Client: The target is glutathione S-transferase from Corynebacterium, possibly just one domain of it: MTIYHIARVPDWTDAQREGEYRVSTSGMSLDEVGYIHASTAAQVVPTAERFYQDETVPLCVLAIDESAVQHSGTEIREESGDDGQWYPHIYGPLDPEWVITVHPGEFGTDGRFVW

The starting binder is a nanobody, numbered sequentially along its chain: QVQLQESGGGLVQAGGSLRLSCAASGRTDSIMLVGWFRQAPGKEREFVAAIMSFFGSTNYADSVKGRFTISRDNAKNTVYLQMNSLKPEDTAVYYCAAASSRRKSLEDGYWGQGTQVTVSS

What does the site look like?

Consultant: It mixes acidic side chains with places for hydrophobic packing. The binder's CDR1 lies against target Met28, CDR2 reaches target Tyr35, Phe51, Tyr87 and His89, and CDR3 meets target Ser26, Glu32, Asp54 and Glu55. All structures and outcomes here are computed, not measured. Each mutant is compared with the template, the best design up to that point.

Client: What does K104L do?

Consultant: The mutant is predicted to bind far more weakly. Binder Lys104, in CDR3, hydrogen-bonds to the backbone and side chain of target Ser26 and forms a salt bridge with Glu55. Leucine's side chain can do none of this, which may be why no reliable pose emerges.

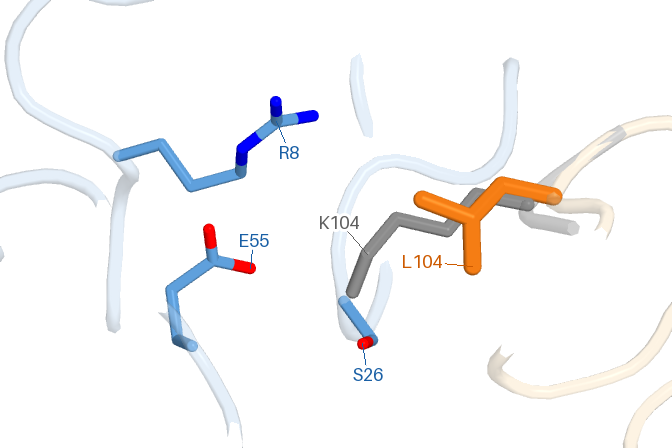
K104L near target Arg8, Ser26 and Glu55, with the old side chain gray, the new one orange and target residues blue. These views use one predicted model apiece and draw its polar contacts as dashes; some don't hold up in repeat predictions, and the text doesn't count them.

Client: And A50H together with L106R?

Consultant: Predicted affinity is much lower, and the placement is uncertain. Binder Ala50 in CDR2 only grazes target Glu32, while Leu106 in CDR3 packs against it and hydrogen-bonds to it through the backbone. Larger side chains may crowd that glutamate, but neither substitution can be blamed individually.

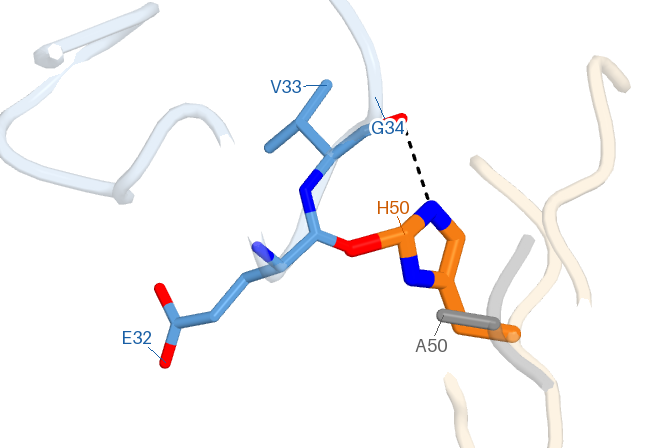
A50H beside target Glu32, Val33 and Gly34.

Client: How does F55H fare?

Consultant: It underperforms badly in silico, with no trustworthy pose. Binder Phe55 in CDR2 nestles against target His37, Gly81, Tyr87 and His89. Histidine keeps a ring but is smaller and more polar, so this patch probably favors a hydrophobic one.

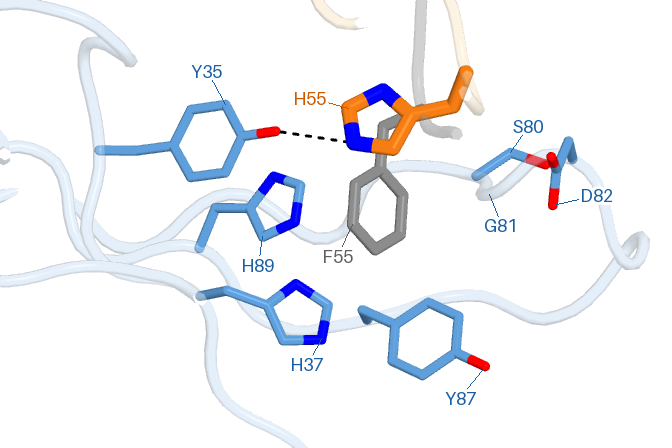
F55H among target His37, Gly81, Tyr87 and His89.

Client: What about M32F?

Consultant: This is expected to be a much weaker binder. Binder Met32 in CDR1 fits against target Ser26, Met28 and Phe51, whereas the mutant finds no convincing fit. Both side chains are hydrophobic, so shape is the likely issue: methionine bends where a rigid ring cannot.

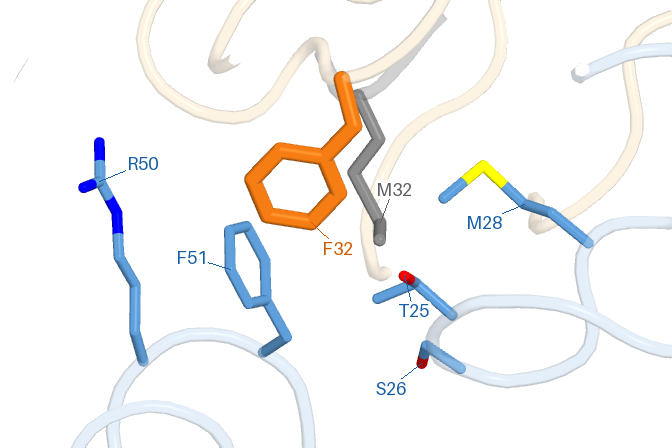
M32F near target Ser26, Met28 and Phe51.

Client: Suppose S53N is combined with L106K.

Consultant: The predicted effect is strongly negative. Binder Ser53 in CDR2 just brushes target Asp82, and Leu106 rests on target Glu32. Lysine might seem a natural partner for glutamate, yet the mutant has no dependable pose. Lost leucine packing or the larger asparagine could be responsible.

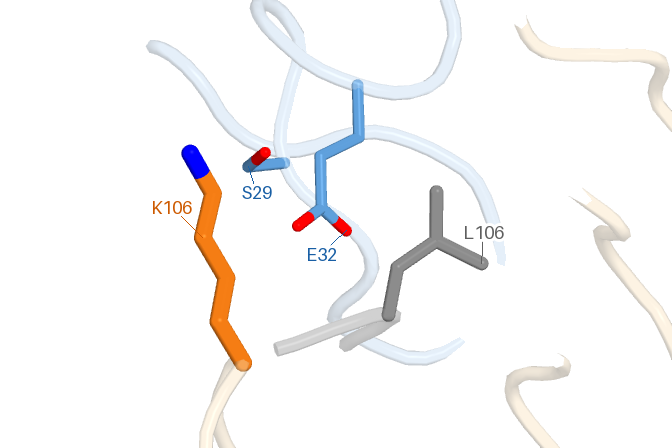
L106K near target Ser29 and Glu32, with the mutant laid onto the earlier design's pose.

Client: And F54M with L106Q?

Consultant: That mutant is also predicted to bind far more weakly, and its position is unresolved. Binder Phe54 in CDR2 packs against target Arg50, Phe51 and the stretch from Gly81 to Asp83, with a backbone-to-backbone hydrogen bond to Asp82. Methionine lacks its flat face, and glutamine makes the contact with target Glu32 polar. Either loss could matter.

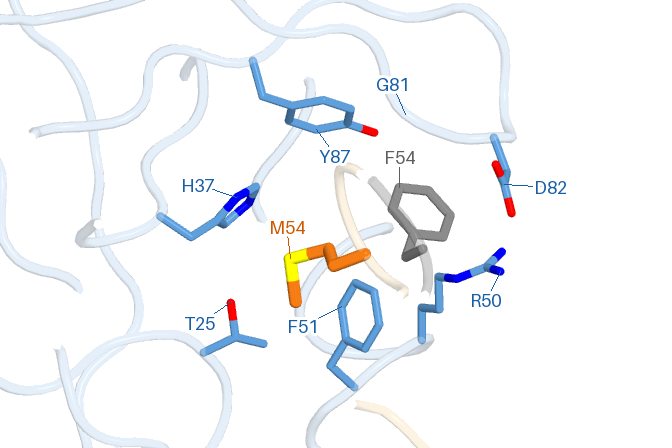
F54M near target Arg50, Phe51, Gly81 and Asp82, with the mutant laid onto the earlier design's pose.

Client: What happens with N59G and S101T?

Consultant: Predicted affinity is far lower, with no clear docking position. Binder Asn59 in CDR2 hydrogen-bonds to the backbone of target Asp31 and Glu32 and packs on Val33 and Gly34. Binder Ser101 in CDR3 hydrogen-bonds to target Asp54. Glycine removes the amide while threonine keeps a hydroxyl, so N59G is the likelier cause, though this pair cannot establish that.

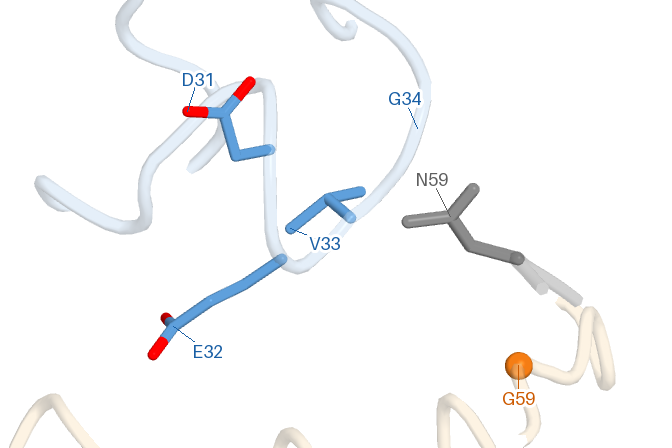
N59G beside target Asp31, Glu32, Val33 and Gly34.

Client: What does S101K do?

Consultant: It outperforms the template in silico and takes its place. The binder gives up the serine's hydrogen bond to target Asp54, and Lys101 makes only glancing contact with target Arg50. These contacts don't explain the gain, although a positive charge may suit the acidic surroundings.

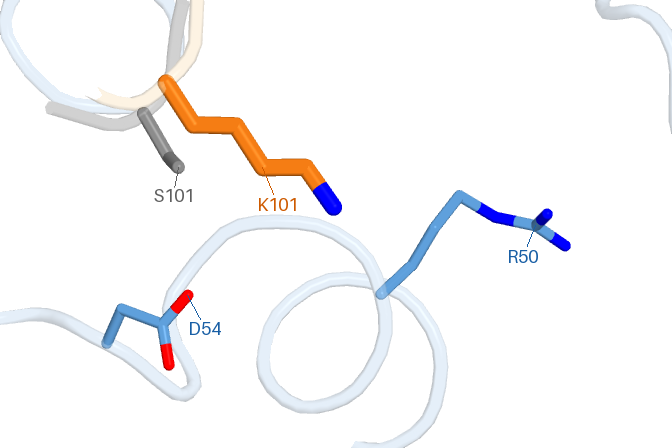
S101K near target Arg50 and Asp54.

Client: How about K104G?

Consultant: The predicted effect is large and negative, and the pose becomes unreliable. Glycine removes the side chain that bonds to target Ser26 and Glu55, and may also loosen CDR3. Together with the leucine result, this suggests that binder position 104 needs a polar group.

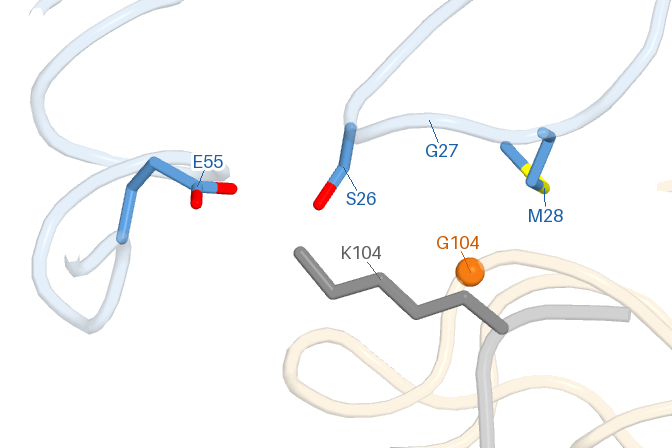
K104G near target Ser26, Gly27, Met28 and Glu55.

Client: And S105G?

Consultant: It is expected to be a weaker binder. Binder Ser105 in CDR3 skims target Glu32; glycine skims both Glu32 and Met28, and binder Lys104 gains packing on target Gly27. Since no contact loss accounts for the result, extra loop flexibility is a possible cause.

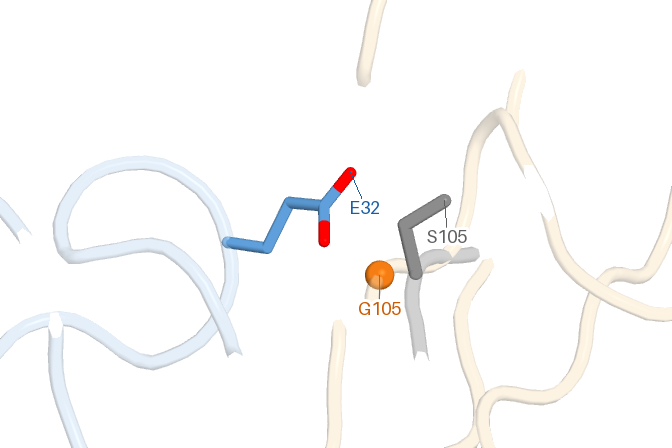
S105G beside target Glu32.

Client: What is the outcome for D108Y?

Consultant: It underperforms by a wide margin in silico and cannot be placed with confidence. Binder Asp108 in CDR3 has no lasting contact with the target, so contacts offer no explanation. Perhaps it supports the loop's shape in a way bulky tyrosine cannot.

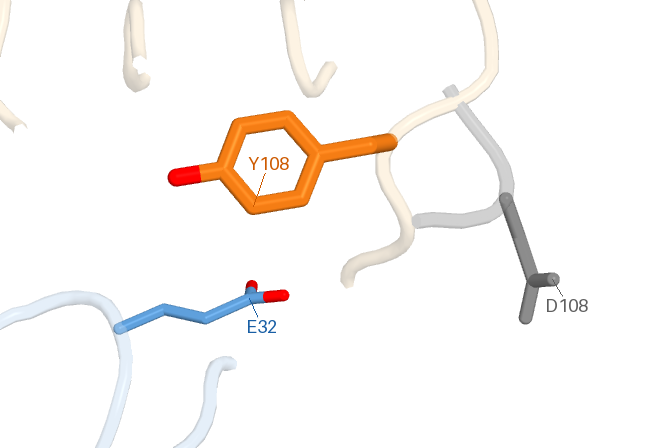
D108Y and target Glu32, with the mutant laid onto the earlier design's pose.

Client: What about K101T?

Consultant: Predicted affinity is lower. The binder trades lysine's faint contact with target Arg50 for threonine's faint contact with target Asp54, which explains little. Lysine is now favored over both serine and threonine, so a short hydroxyl side chain seems a poorer match here.

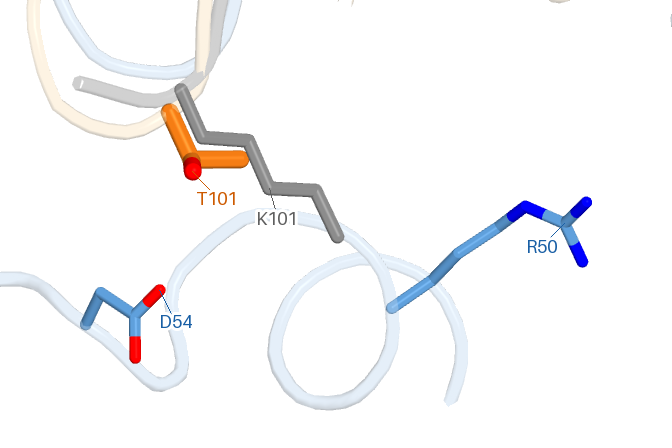
K101T near target Arg50 and Asp54.

Client: And L33T?

Consultant: The mutant is predicted to bind much more weakly, without a credible pose. Binder Leu33 in CDR1 packs on target Met28 and Glu32. Threonine is shorter and more polar, and probably leaves the hydrophobic methionine poorly covered.

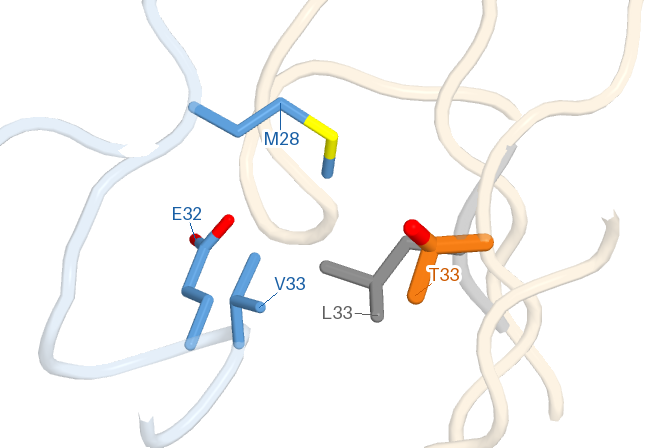
L33T near target Met28, Glu32 and Val33.

Client: How does S57V compare?

Consultant: Predicted affinity is about the same, so the template stays. Binder Ser57 in CDR2 both hydrogen-bonds to and packs on target Tyr35. Valine loses the bond but extends the packing to target Glu79, and the two changes may cancel.

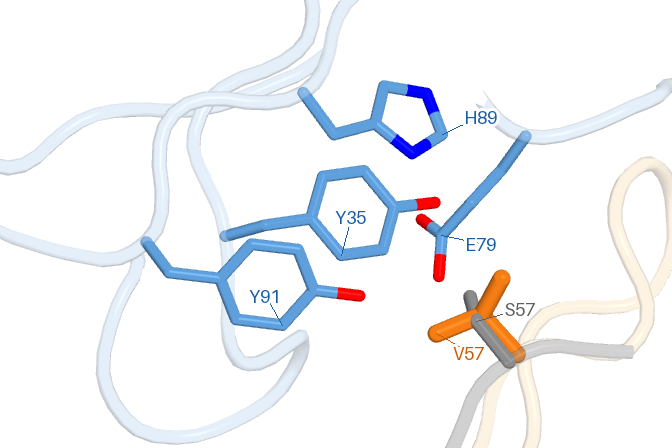
S57V near target Tyr35 and Glu79.

Client: And S57T?

Consultant: This mutant is predicted to bind far more tightly, and it becomes the template. Binder Thr57 keeps the hydrogen bond to target Tyr35 while packing on both Tyr35 and Glu79. It offers serine's hydroxyl with valine's branched shape, and having both features probably accounts for the gain.

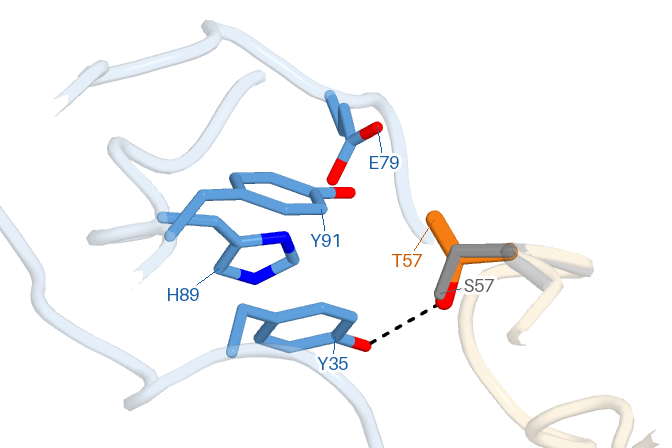
S57T near target Tyr35 and Glu79.

Client: What does L106E do?

Consultant: The predicted effect is negative. Binder position 106 loses its packing and backbone hydrogen bond with target Glu32, plausibly because the like charges repel. Elsewhere, binder Met52 gains packing on target Val33, binder Phe54 on target Tyr87, and binder Arg102 forms a salt bridge with target Asp54. These apparently cannot offset the losses, which include binder Thr57's packing on target Glu79, framework Arg72's salt bridge to target Asp82, and binder Lys104's bond to the target Ser26 backbone.

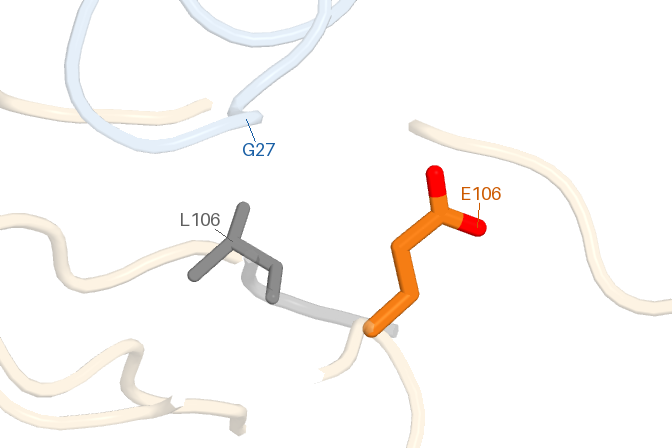
L106E near target Gly27, with the old binder laid onto the new pose.

Client: What about S105I?

Consultant: It is expected to be a far weaker binder. Locally, binder Ile105 gains packing and a backbone hydrogen bond with target Glu32. Binder Lys101 also packs on target Phe51, and binder Arg102 bonds to the backbone of target Ser26 and Asp54. However, binder Lys104 stops hydrogen-bonding to target Ser26, and Arg72 loses its salt bridge. The bulkier residue seems to rearrange CDR3, so new contacts need not mean a better fit.

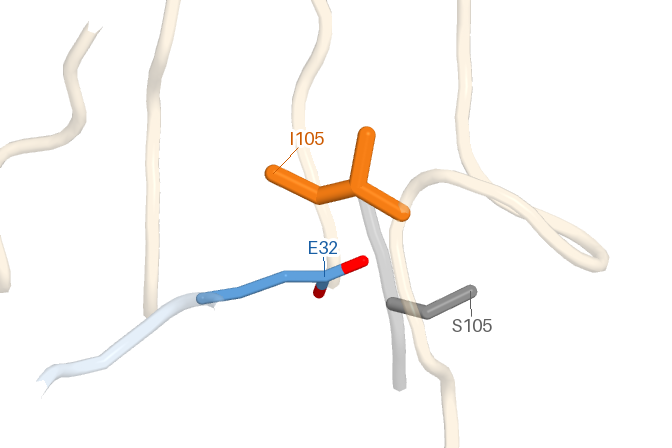
S105I beside target Glu32.

Client: And R103S with K104H?

Consultant: Predicted affinity is higher, and both substitutions enter the template. Binder position 103 in CDR3 has no stable target contact before or after. Binder His104 gives up the bonds to target Glu55 and the Ser26 side chain, but keeps the one to the Ser26 backbone and packs on target Arg8 and Gly27. Binder Met32 now reaches target Thr25, and binder Lys101 gains a backbone bond to target Ser26 and packing on Phe51, while Arg72's salt bridge disappears. Unlike leucine or glycine, histidine offers both a polar group and a flat face. That may help, but the credit belongs to the pair.

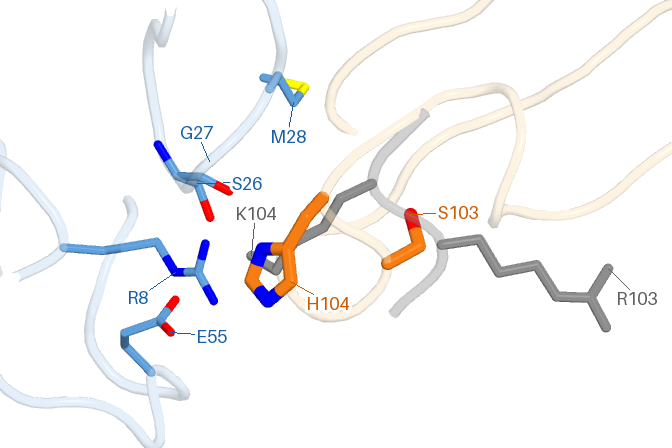
K104H and R103S, with target Arg8, Ser26, Gly27, Met28 and Glu55.

Client: How does K101A fare?

Consultant: The predicted effect is essentially neutral, so lysine stays. In this template, binder Lys101 bonds through its backbone to target Ser26, bonds to the backbone of target Arg50 and packs on Phe51. Alanine only grazes Ser26 and Phe51. The lost contacts don't explain the tie, which suggests that neither lysine's length nor its charge is essential here.

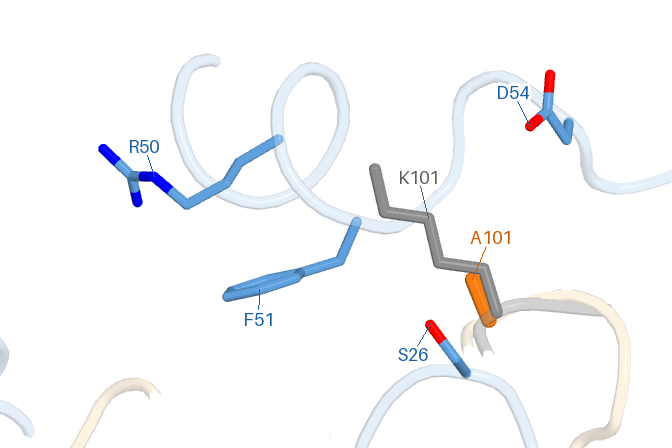
K101A near target Ser26, Arg50, Phe51 and Asp54.

Client: Which design comes out best overall?

Consultant: The one carrying S57T, S101K, R103S and K104H. It has a confidently modelled interface and is predicted to bind far more tightly than the starting nanobody: QVQLQESGGGLVQAGGSLRLSCAASGRTDSIMLVGWFRQAPGKEREFVAAIMSFFGTTNYADSVKGRFTISRDNAKNTVYLQMNSLKPEDTAVYYCAAASKRSHSLEDGYWGQGTQVTVSS

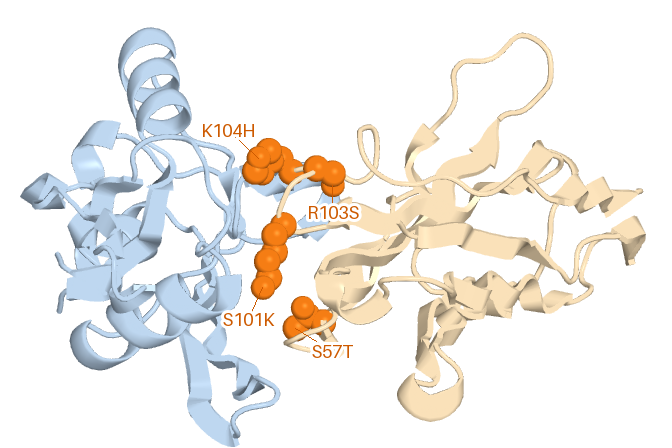
The final complex, with the target pale blue, the binder pale orange and side chains that differ from the start as orange spheres.

Client: So what does this target want from a binder?

Consultant: The predictions favor hydrophobic packing supported by well-placed hydrogen bonds. In CDR1, they favor flexible Met32 and hydrophobic Leu33 over target Met28. In CDR2, they favor Phe55 against target Tyr87 and His89, and Thr57, with both hydroxyl and methyl, at target Tyr35 and Glu79. Binder Phe54 and Asn59 also look worth keeping, though they are only changed in pairs.

In CDR3, the predictions favor a side chain at 104 that can bond to the target Ser26 backbone, best seen as histidine alongside Ser103. They also favor small Ser105 and Leu106 against target Glu32. Binder position 101 accepts lysine or alanine, and the salt bridges to target Glu55 and Asp82 appear dispensable.

On the binder, they argue against a rigid ring at 32, smaller polar replacements at 33 and 55, leucine or glycine at 104, glycine or isoleucine at 105, and a negative charge at 106. They also disfavor tyrosine at 108, even though the aspartate there makes no steady contact with the target.